Designing a nanobody against glycine cleavage system H protein

The target is a bacterial glycine cleavage system H protein: MSENQYYYTTSHECFSLEGQTATVSITEYAVDQLGEITFVQLPEVGRELSKGESFGEIESVKTVSELYAPVSGKVVAINSELDAQPELVNDDSLKLGWMLKIELSQPDEVSQCMDQAAYQEYLDGLS

The starting nanobody, numbered sequentially rather than by an antibody scheme, is: EVQLVESGGGLVQAGGSLRLSCAASGFSISNYDVTWYRQAPGKEREWVAAINPVGNTNYADSVKGRFTISRDNSKNTVYLQMNSLKPEDTAVYYCNVDVFPEVGKKETYWGQGTQVTVSS

Predicted complex (target, then binder):
Amino acid sequence: MSENQYYYTTSHECFSLEGQTATVSITEYAVDQLGEITFVQLPEVGRELSKGESFGEIESVKTVSELYAPVSGKVVAINSELDAQPELVNDDSLKLGWMLKIELSQPDEVSQCMDQAAYQEYLDGLS
Amino acid sequence: EVQLVESGGGLVQAGGSLRLSCAASGFSISNYDVTWYRQAPGKEREWVAAINPVGNTNYADSVKGRFTISRDNSKNTVYLQMNSLKPEDTAVYYCNVDVFPEVGKKETYWGQGTQVTVSS
């Protein structure tokens, strides 16, 4: 599966799939709500996550917020550039600001996620 | 104030049907994942079924083909239609929602539960 298909959660994380590996980011909506990002705390590679579990924290000038796993699996990579450059999340949340890669343990969970059109409909209902 | 209220439980013979309701107030139920759980005496709470904002559903293997989760946004209510009930379905059924008042700020809500008893 190419990176041109994204899946979204109601807590505003999203991911693209390549095989059984999800590359996880937060949505542009989440970045807009948070404002200027000053710090991102990510888990260690090798950590096992359950869908909905907090995997880290993101700090902006406004607040400190939790980041939630969109799918269950094992963390196989993190974006270590966010340590020195958390603003990459503001600049390009989906690409340069990617956070971690998860090797899926529960592939059926992807069917609970929204595609982009469904996520936009969800966002329209929030305002 | 966010509230969830379950109803529709009762006593039913094996093979029978019940429809549970989870009525929400204080938020729009259509904006969040809504999940049914159940807890039998002496057992841990068990995940049963979920519906997301766009209507996608998922079920525990033990209830697939017998239970159907659905939503009526005009009534701010989620339903669990339970068909072909078995004695092992006996439990208190709870609905649950996680709401996010701000990005990354989760608040978890549970209803008080509704008792389902399936007699053999």

All structures and binding effects described here are computational predictions, not measurements.

Round 1. The nanobody mutations Asp33 to Asn, Gly104 to Ser and Lys105 to His send predicted binding sharply downward, and the starting design remains the incumbent. In that design, CDR3 follows a target strand: the Gly104 backbone hydrogen-bonds to target Glu66 and Tyr68, and Lys105 to target Thr63 and the Val64 backbone. Asp33, in CDR1, only grazes target Thr10. The variant has no reliable pose, but a side chain at 104 may crowd the strand pairing.

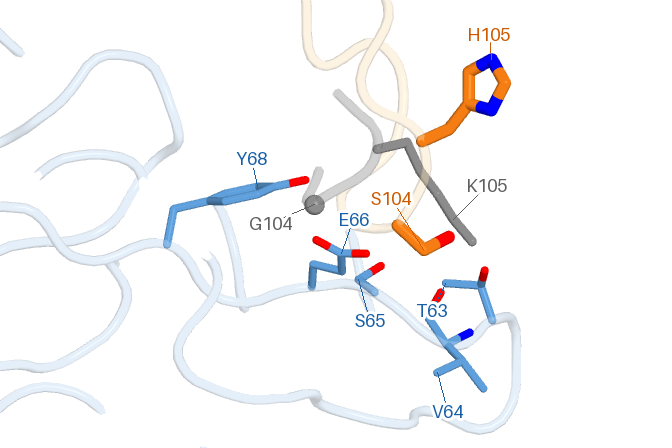
Gly104 to Ser and Lys105 to His, overlaid on the earlier pose by target Thr63, Val64, Glu66 and Tyr68, with old side chains gray, new ones orange and target residues blue. In every panel, a dashed line is a polar contact in that particular model; a bond that most other predictions lack is treated as absent in the text.

Round 2. With Ala50 to Tyr and Val103 to Gln, predicted binding is much weaker than the incumbent's, and no dependable pose emerges. Val103 in CDR3 rests against Ala30, Gln33 and Leu34 on a target helix, a largely nonpolar patch that may suit glutamine poorly. Ala50 in CDR2 just reaches target Gln112, and tyrosine may be too large there.

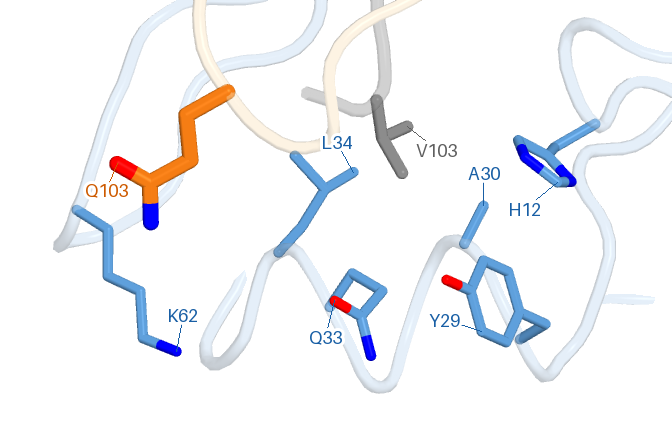
Val103 to Gln, overlaid on the earlier pose near target Ala30, Gln33 and Leu34.

Round 3. The model says that Asn31 to Tyr with Phe100 to Tyr weakens the interface. The nanobody binds in a different pose, with CDR1 residue 31 moving from target Leu126 to Cys113, Met114 and Ala118. CDR3 residue 100 keeps target Ser11 but trades Tyr68 for Thr10, and its backbone bonds to target His12 and Tyr122. The new contacts apparently do not repay the loss of the original fit.

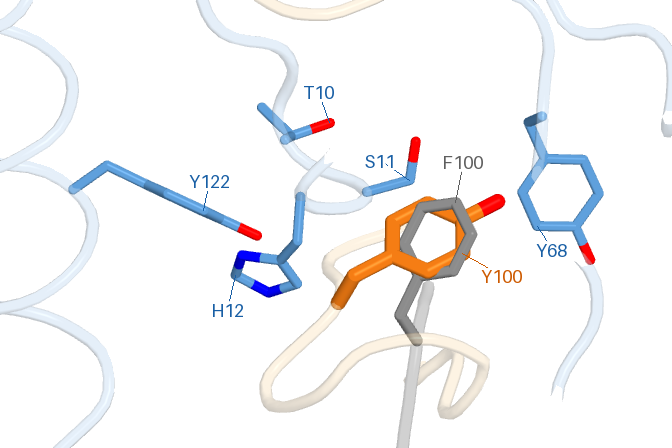
Phe100 to Tyr, with target Thr10, Ser11, His12, Tyr68 and Tyr122.

Round 4. For predicted binding, Asn56 to Ser with Gly104 to Ile is strongly detrimental, and the variant cannot be placed reliably. Asn56 in CDR2 hydrogen-bonds to the target Ser111 backbone, which the shorter serine might not reach. Branched isoleucine could also obstruct the close backbone approach that glycine allows at target Glu66.

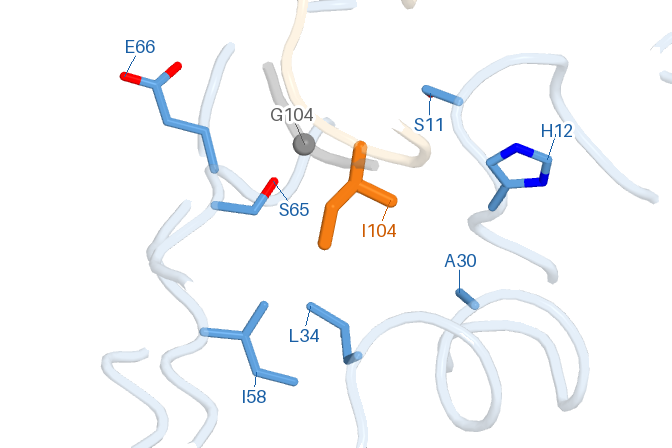
Gly104 to Ile, with target Ala30, Leu34, Ser65 and Glu66.

Round 5. Against the incumbent, the variant carrying Ile29 to Leu, Lys105 to His and Lys106 to Arg is probably the stronger binder, and it becomes the new incumbent. Arg106 in CDR3 preserves lysine's packing and backbone hydrogen bond with target Tyr68, and adds a bond to the target Gly52 backbone. His105 keeps the bond to target Val64 but loses Thr63, while CDR1 residue 29 has no lasting target contact in either form. Arginine's long, donor-rich side chain is a plausible source of the gain, though it is not tested alone.

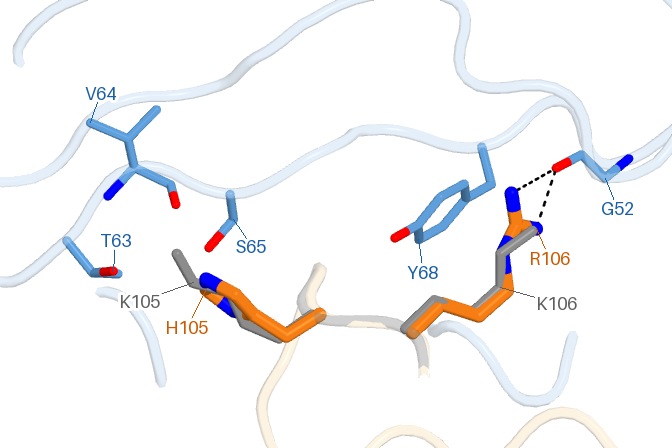
Lys105 to His and Lys106 to Arg, with target Gly52, Thr63, Val64 and Tyr68.

Round 6. Combining Asn52 to Thr, Thr57 to Ser and Phe100 to Leu is predicted to be highly unfavorable, with no trustworthy pose. In CDR2, Asn52 bonds to the target Gln112 backbone and Thr57 brushes target Ser111 and Gln112. Phe100 lies against target Ser11 and Tyr68. The loss may reflect threonine's shorter reach or leucine's lack of a flat aromatic face.

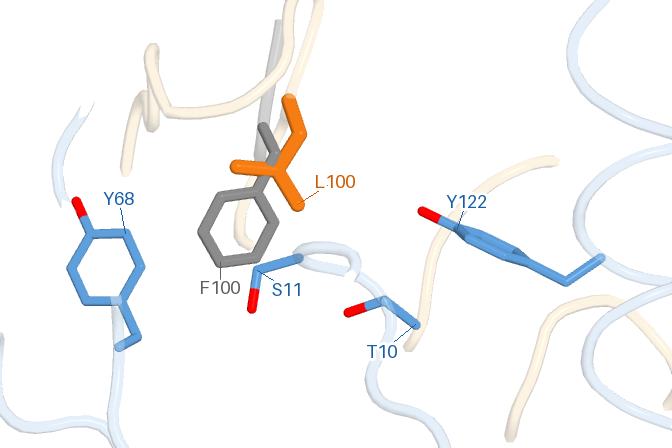
Phe100 to Leu, with target Thr10, Ser11, Tyr68 and Tyr122.

Round 7. Tyr32 to His with His105 to Lys moves predicted binding upward, and this variant becomes the incumbent, retaining Leu29 and Arg106. The restored Lys105 regains the hydrogen bond to target Thr63 while keeping the one to the Val64 backbone, suggesting that a long, flexible donor spans this strand better than a histidine ring. CDR1 residue 32 makes no persistent target contact before or after, so the contacts cannot tell us its share.

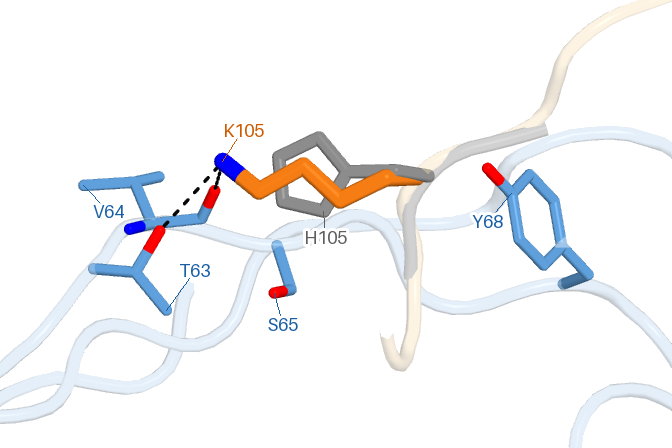
His105 to Lys, with target Thr63, Val64, Ser65 and Tyr68.

Round 8. Val103 to Ile with Lys105 to His gives far weaker predicted binding than the incumbent. The pose shifts: Ile103 keeps target Ala30, Leu34 and the backbone bond to Ser65, but exchanges Gln33 for His12 and Ile26. His105 has no steady partner. Phe100 gains target Thr10 and His12, while Asn56 loses its hold on target Gln112 and Cys113. Since His105 keeps its Val64 bond in round 5, the larger isoleucine may be what displaces the loop.

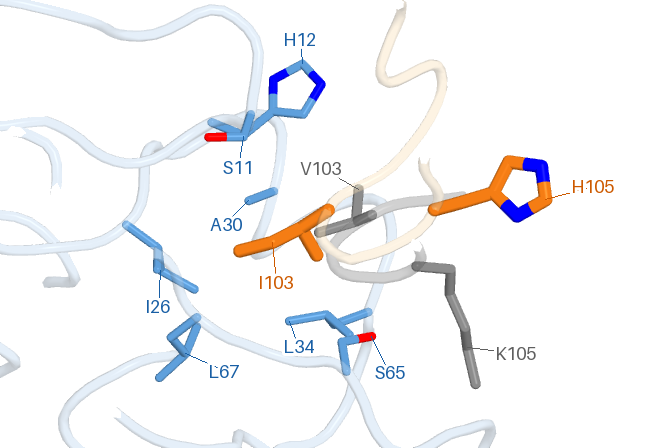
Val103 to Ile and Lys105 to His, with target His12, Ile26, Ala30, Leu34 and Ser65.

Round 9. The model says that Ala50 to Leu with Val54 to Phe greatly weakens the interface, leaving the pose unresolved. Val54 in CDR2 sits against target Met114 and Ala118, and Ala50 lies at the edge of target Gln112. Both replacements stay nonpolar but add bulk, which suggests limited room under CDR2.

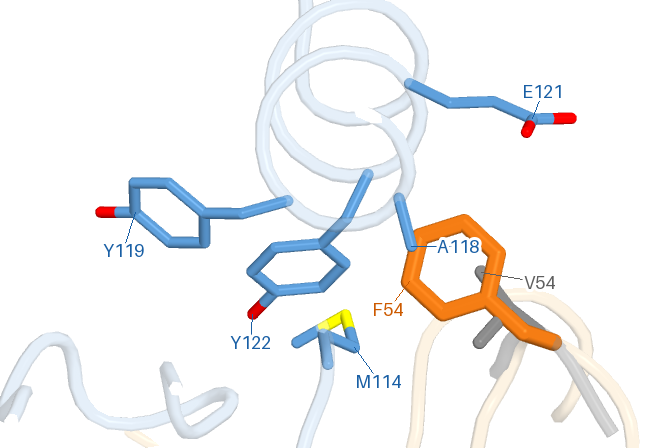
Val54 to Phe, overlaid on the earlier pose near target Met114, Ala118 and Tyr122.

Round 10. Asp33 to Tyr with Lys105 to Leu is very detrimental to predicted binding, and no credible pose results. In the incumbent, Asp33 touches and hydrogen-bonds to target Thr10, a close polar fit that a large ring may disrupt. Leucine's side chain cannot donate the bonds that Lys105 makes to target Thr63 and Val64.

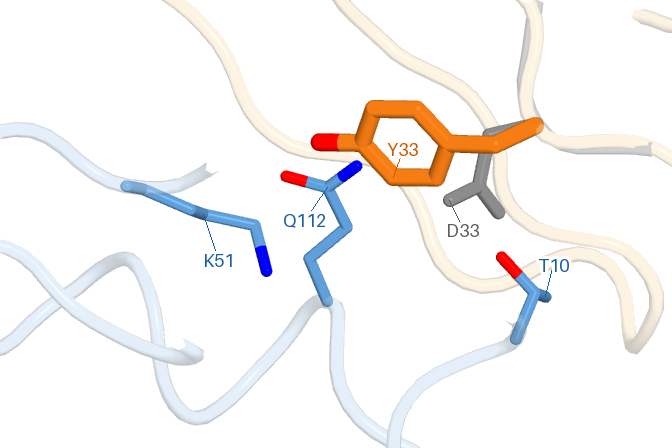
Asp33 to Tyr, overlaid on the earlier pose near target Thr10, Lys51 and Gln112.

Round 11. With Asn52 to Met, Asn58 to Leu and Arg106 to Ala, the variant is probably a much weaker binder than the incumbent, and its placement is uncertain. The mutations remove the donors that reach the target backbone at Gln112 (from Asn52) and Gly52 (from Arg106). They also put a hydrophobic group at CDR2 position 58, which skirts the polar target residues Asp108, Glu109, Ser111 and Gln112. Any of these could contribute.

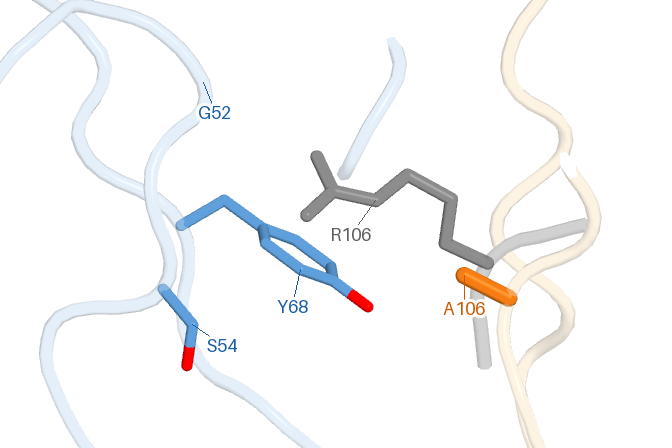
Arg106 to Ala, overlaid on the earlier pose near target Gly52, Ser54 and Tyr68.

Round 12. The pairing of Asp33 to Ser and Gly104 to Asp is predicted to be very unfavorable and yields no settled pose. Serine may fall short of target Thr10. Aspartate puts a negative charge near target Glu66, but neutral replacements of Gly104 also accompany large losses, so crowding or backbone strain is the more general inference.

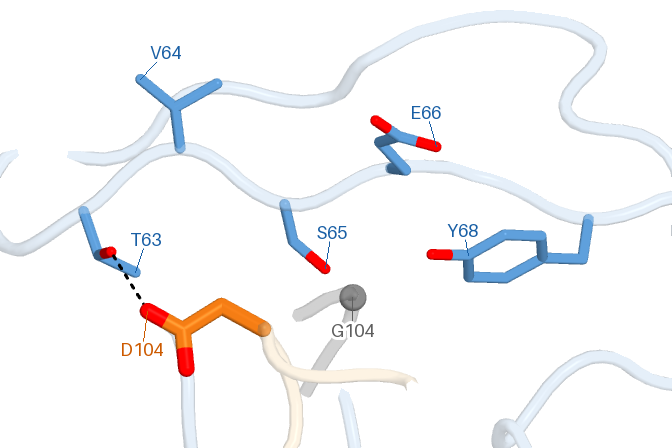
Gly104 to Asp, with target Val64, Ser65, Glu66 and Tyr68.

Round 13. Phe100 to Gln with Arg106 to Tyr drives predicted binding steeply downward, without a reliable pose. Both original side chains lie against target Tyr68. Glutamine gives up the aromatic surface at 100, and rigid tyrosine may be unable to follow arginine's path to target Gly52.

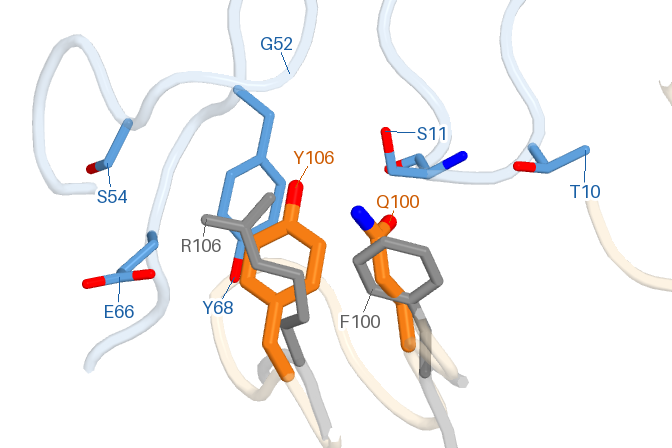
Phe100 to Gln and Arg106 to Tyr, overlaid on the earlier pose near target Ser11, Gly52 and Tyr68.

Round 14. Asn31 to Gln with Arg106 to Val gives weaker predicted binding than the incumbent. Gln31 touches target Gly125 but loses asparagine's hydrogen bond to that backbone and its contact with target Leu126. Val106 still rests against target Tyr68, but the bonds to Gly52 and Tyr68 are gone. Packing alone appears not to replace these polar links.

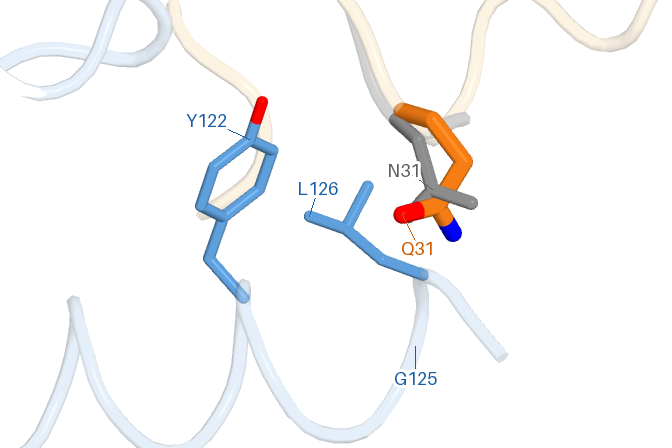
Asn31 to Gln, with target Tyr122, Gly125 and Leu126.

Round 15. The model says that Asp33 to Asn with Arg106 to Thr severely weakens the interface, and it finds no convincing pose. Threonine, like valine, is probably too short to reach target Gly52. Asparagine keeps aspartate's shape but not its charge, which may matter for the bond to target Thr10. Neither mutation is isolated.

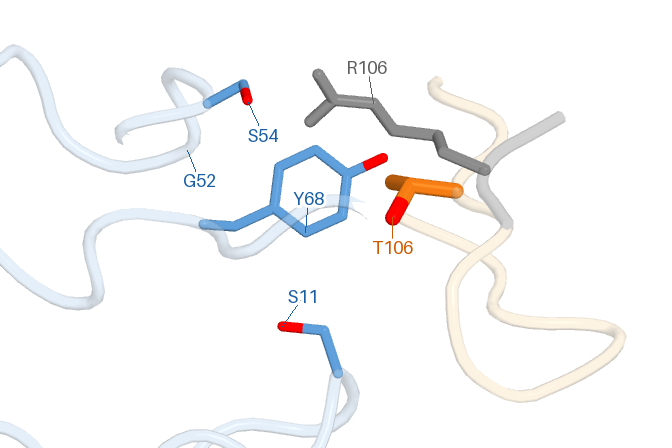
Arg106 to Thr, with target Ser11, Gly52, Ser54 and Tyr68.

Round 16. Together, Asn56 to Asp, Phe100 to Arg and Gly104 to Phe are strongly detrimental to predicted binding, and the pose is indeterminate. Asn56 lies against target Gln112 and bonds to the Cys113 backbone, where aspartate could not serve as a donor. Arginine replaces the ring beside target Tyr68 with a charge, and phenylalanine may crowd the backbone pairing at target Glu66.

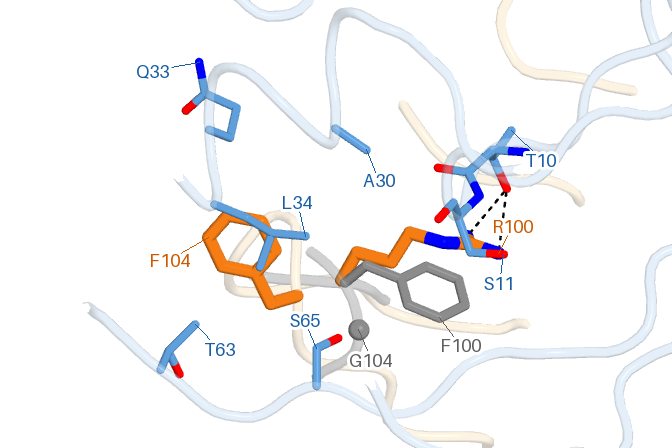
Gly104 to Phe and Phe100 to Arg, with target Thr10, Ser11, Leu34, Thr63 and Ser65.

Round 17. Against the incumbent, the variant with Asp33 to Thr and Arg106 to Gly is probably a far weaker binder, with no dependable pose. Glycine has no side chain to cover target Tyr68 or reach Gly52, and threonine may not reproduce the carboxylate's bond to target Thr10.

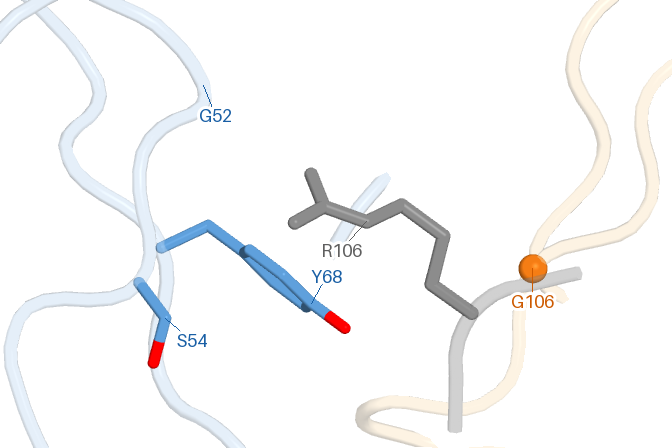
Arg106 to Gly, with target Gly52, Ser54 and Tyr68.

The best design is the round 7 variant, which carries Ile29 to Leu, Tyr32 to His and Lys106 to Arg. It has a confidently modelled interface and is predicted to bind far better than the start: EVQLVESGGGLVQAGGSLRLSCAASGFSLSNHDVTWYRQAPGKEREWVAAINPVGNTNYADSVKGRFTISRDNSKNTVYLQMNSLKPEDTAVYYCNVDVFPEVGKRETYWGQGTQVTVSS

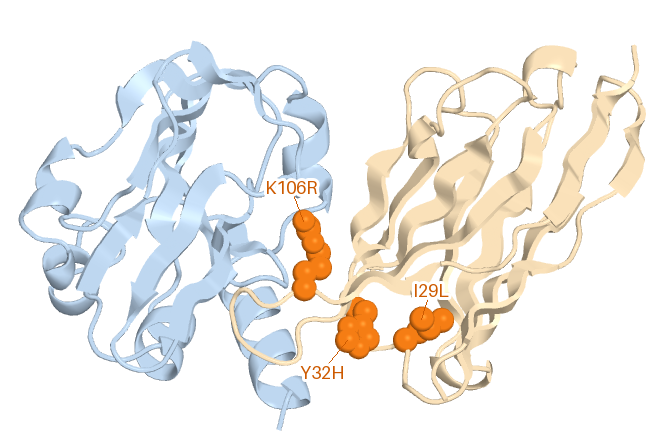
The final complex, with the target pale blue, the nanobody pale orange and side chains that differ from the start as orange spheres.

The predictions favor a CDR3 that lies closely along the target strand from Thr63 to Tyr68. On the nanobody, that means phenylalanine at 100 against target Ser11 and Tyr68, compact valine at 103 against target Ala30, Gln33 and Leu34, and glycine at 104 for backbone pairing. Long donors follow, with Lys105 reaching target Thr63 and Val64, and Arg106 reaching target Gly52 while covering Tyr68.

Elsewhere, the favored design uses short polar side chains: Asp33 for target Thr10, and Asn31, Asn52 and Asn56 for the target backbone at Gly125, Gln112 and Cys113. Small nonpolar Pro53 meets target Thr10 and Tyr122, and Val54 meets target Met114 and Ala118. Framework Lys64 forms a salt bridge with target Asp108, although framework Asp61 brings a like charge close by.

The predictions discourage any side chain at nanobody position 104, extra bulk at 50, 54 or 103, replacement of Asp33 or Phe100, and loss of the long donors at 105 and 106. Because every round combines mutations, these preferences are inferences from the overall pattern.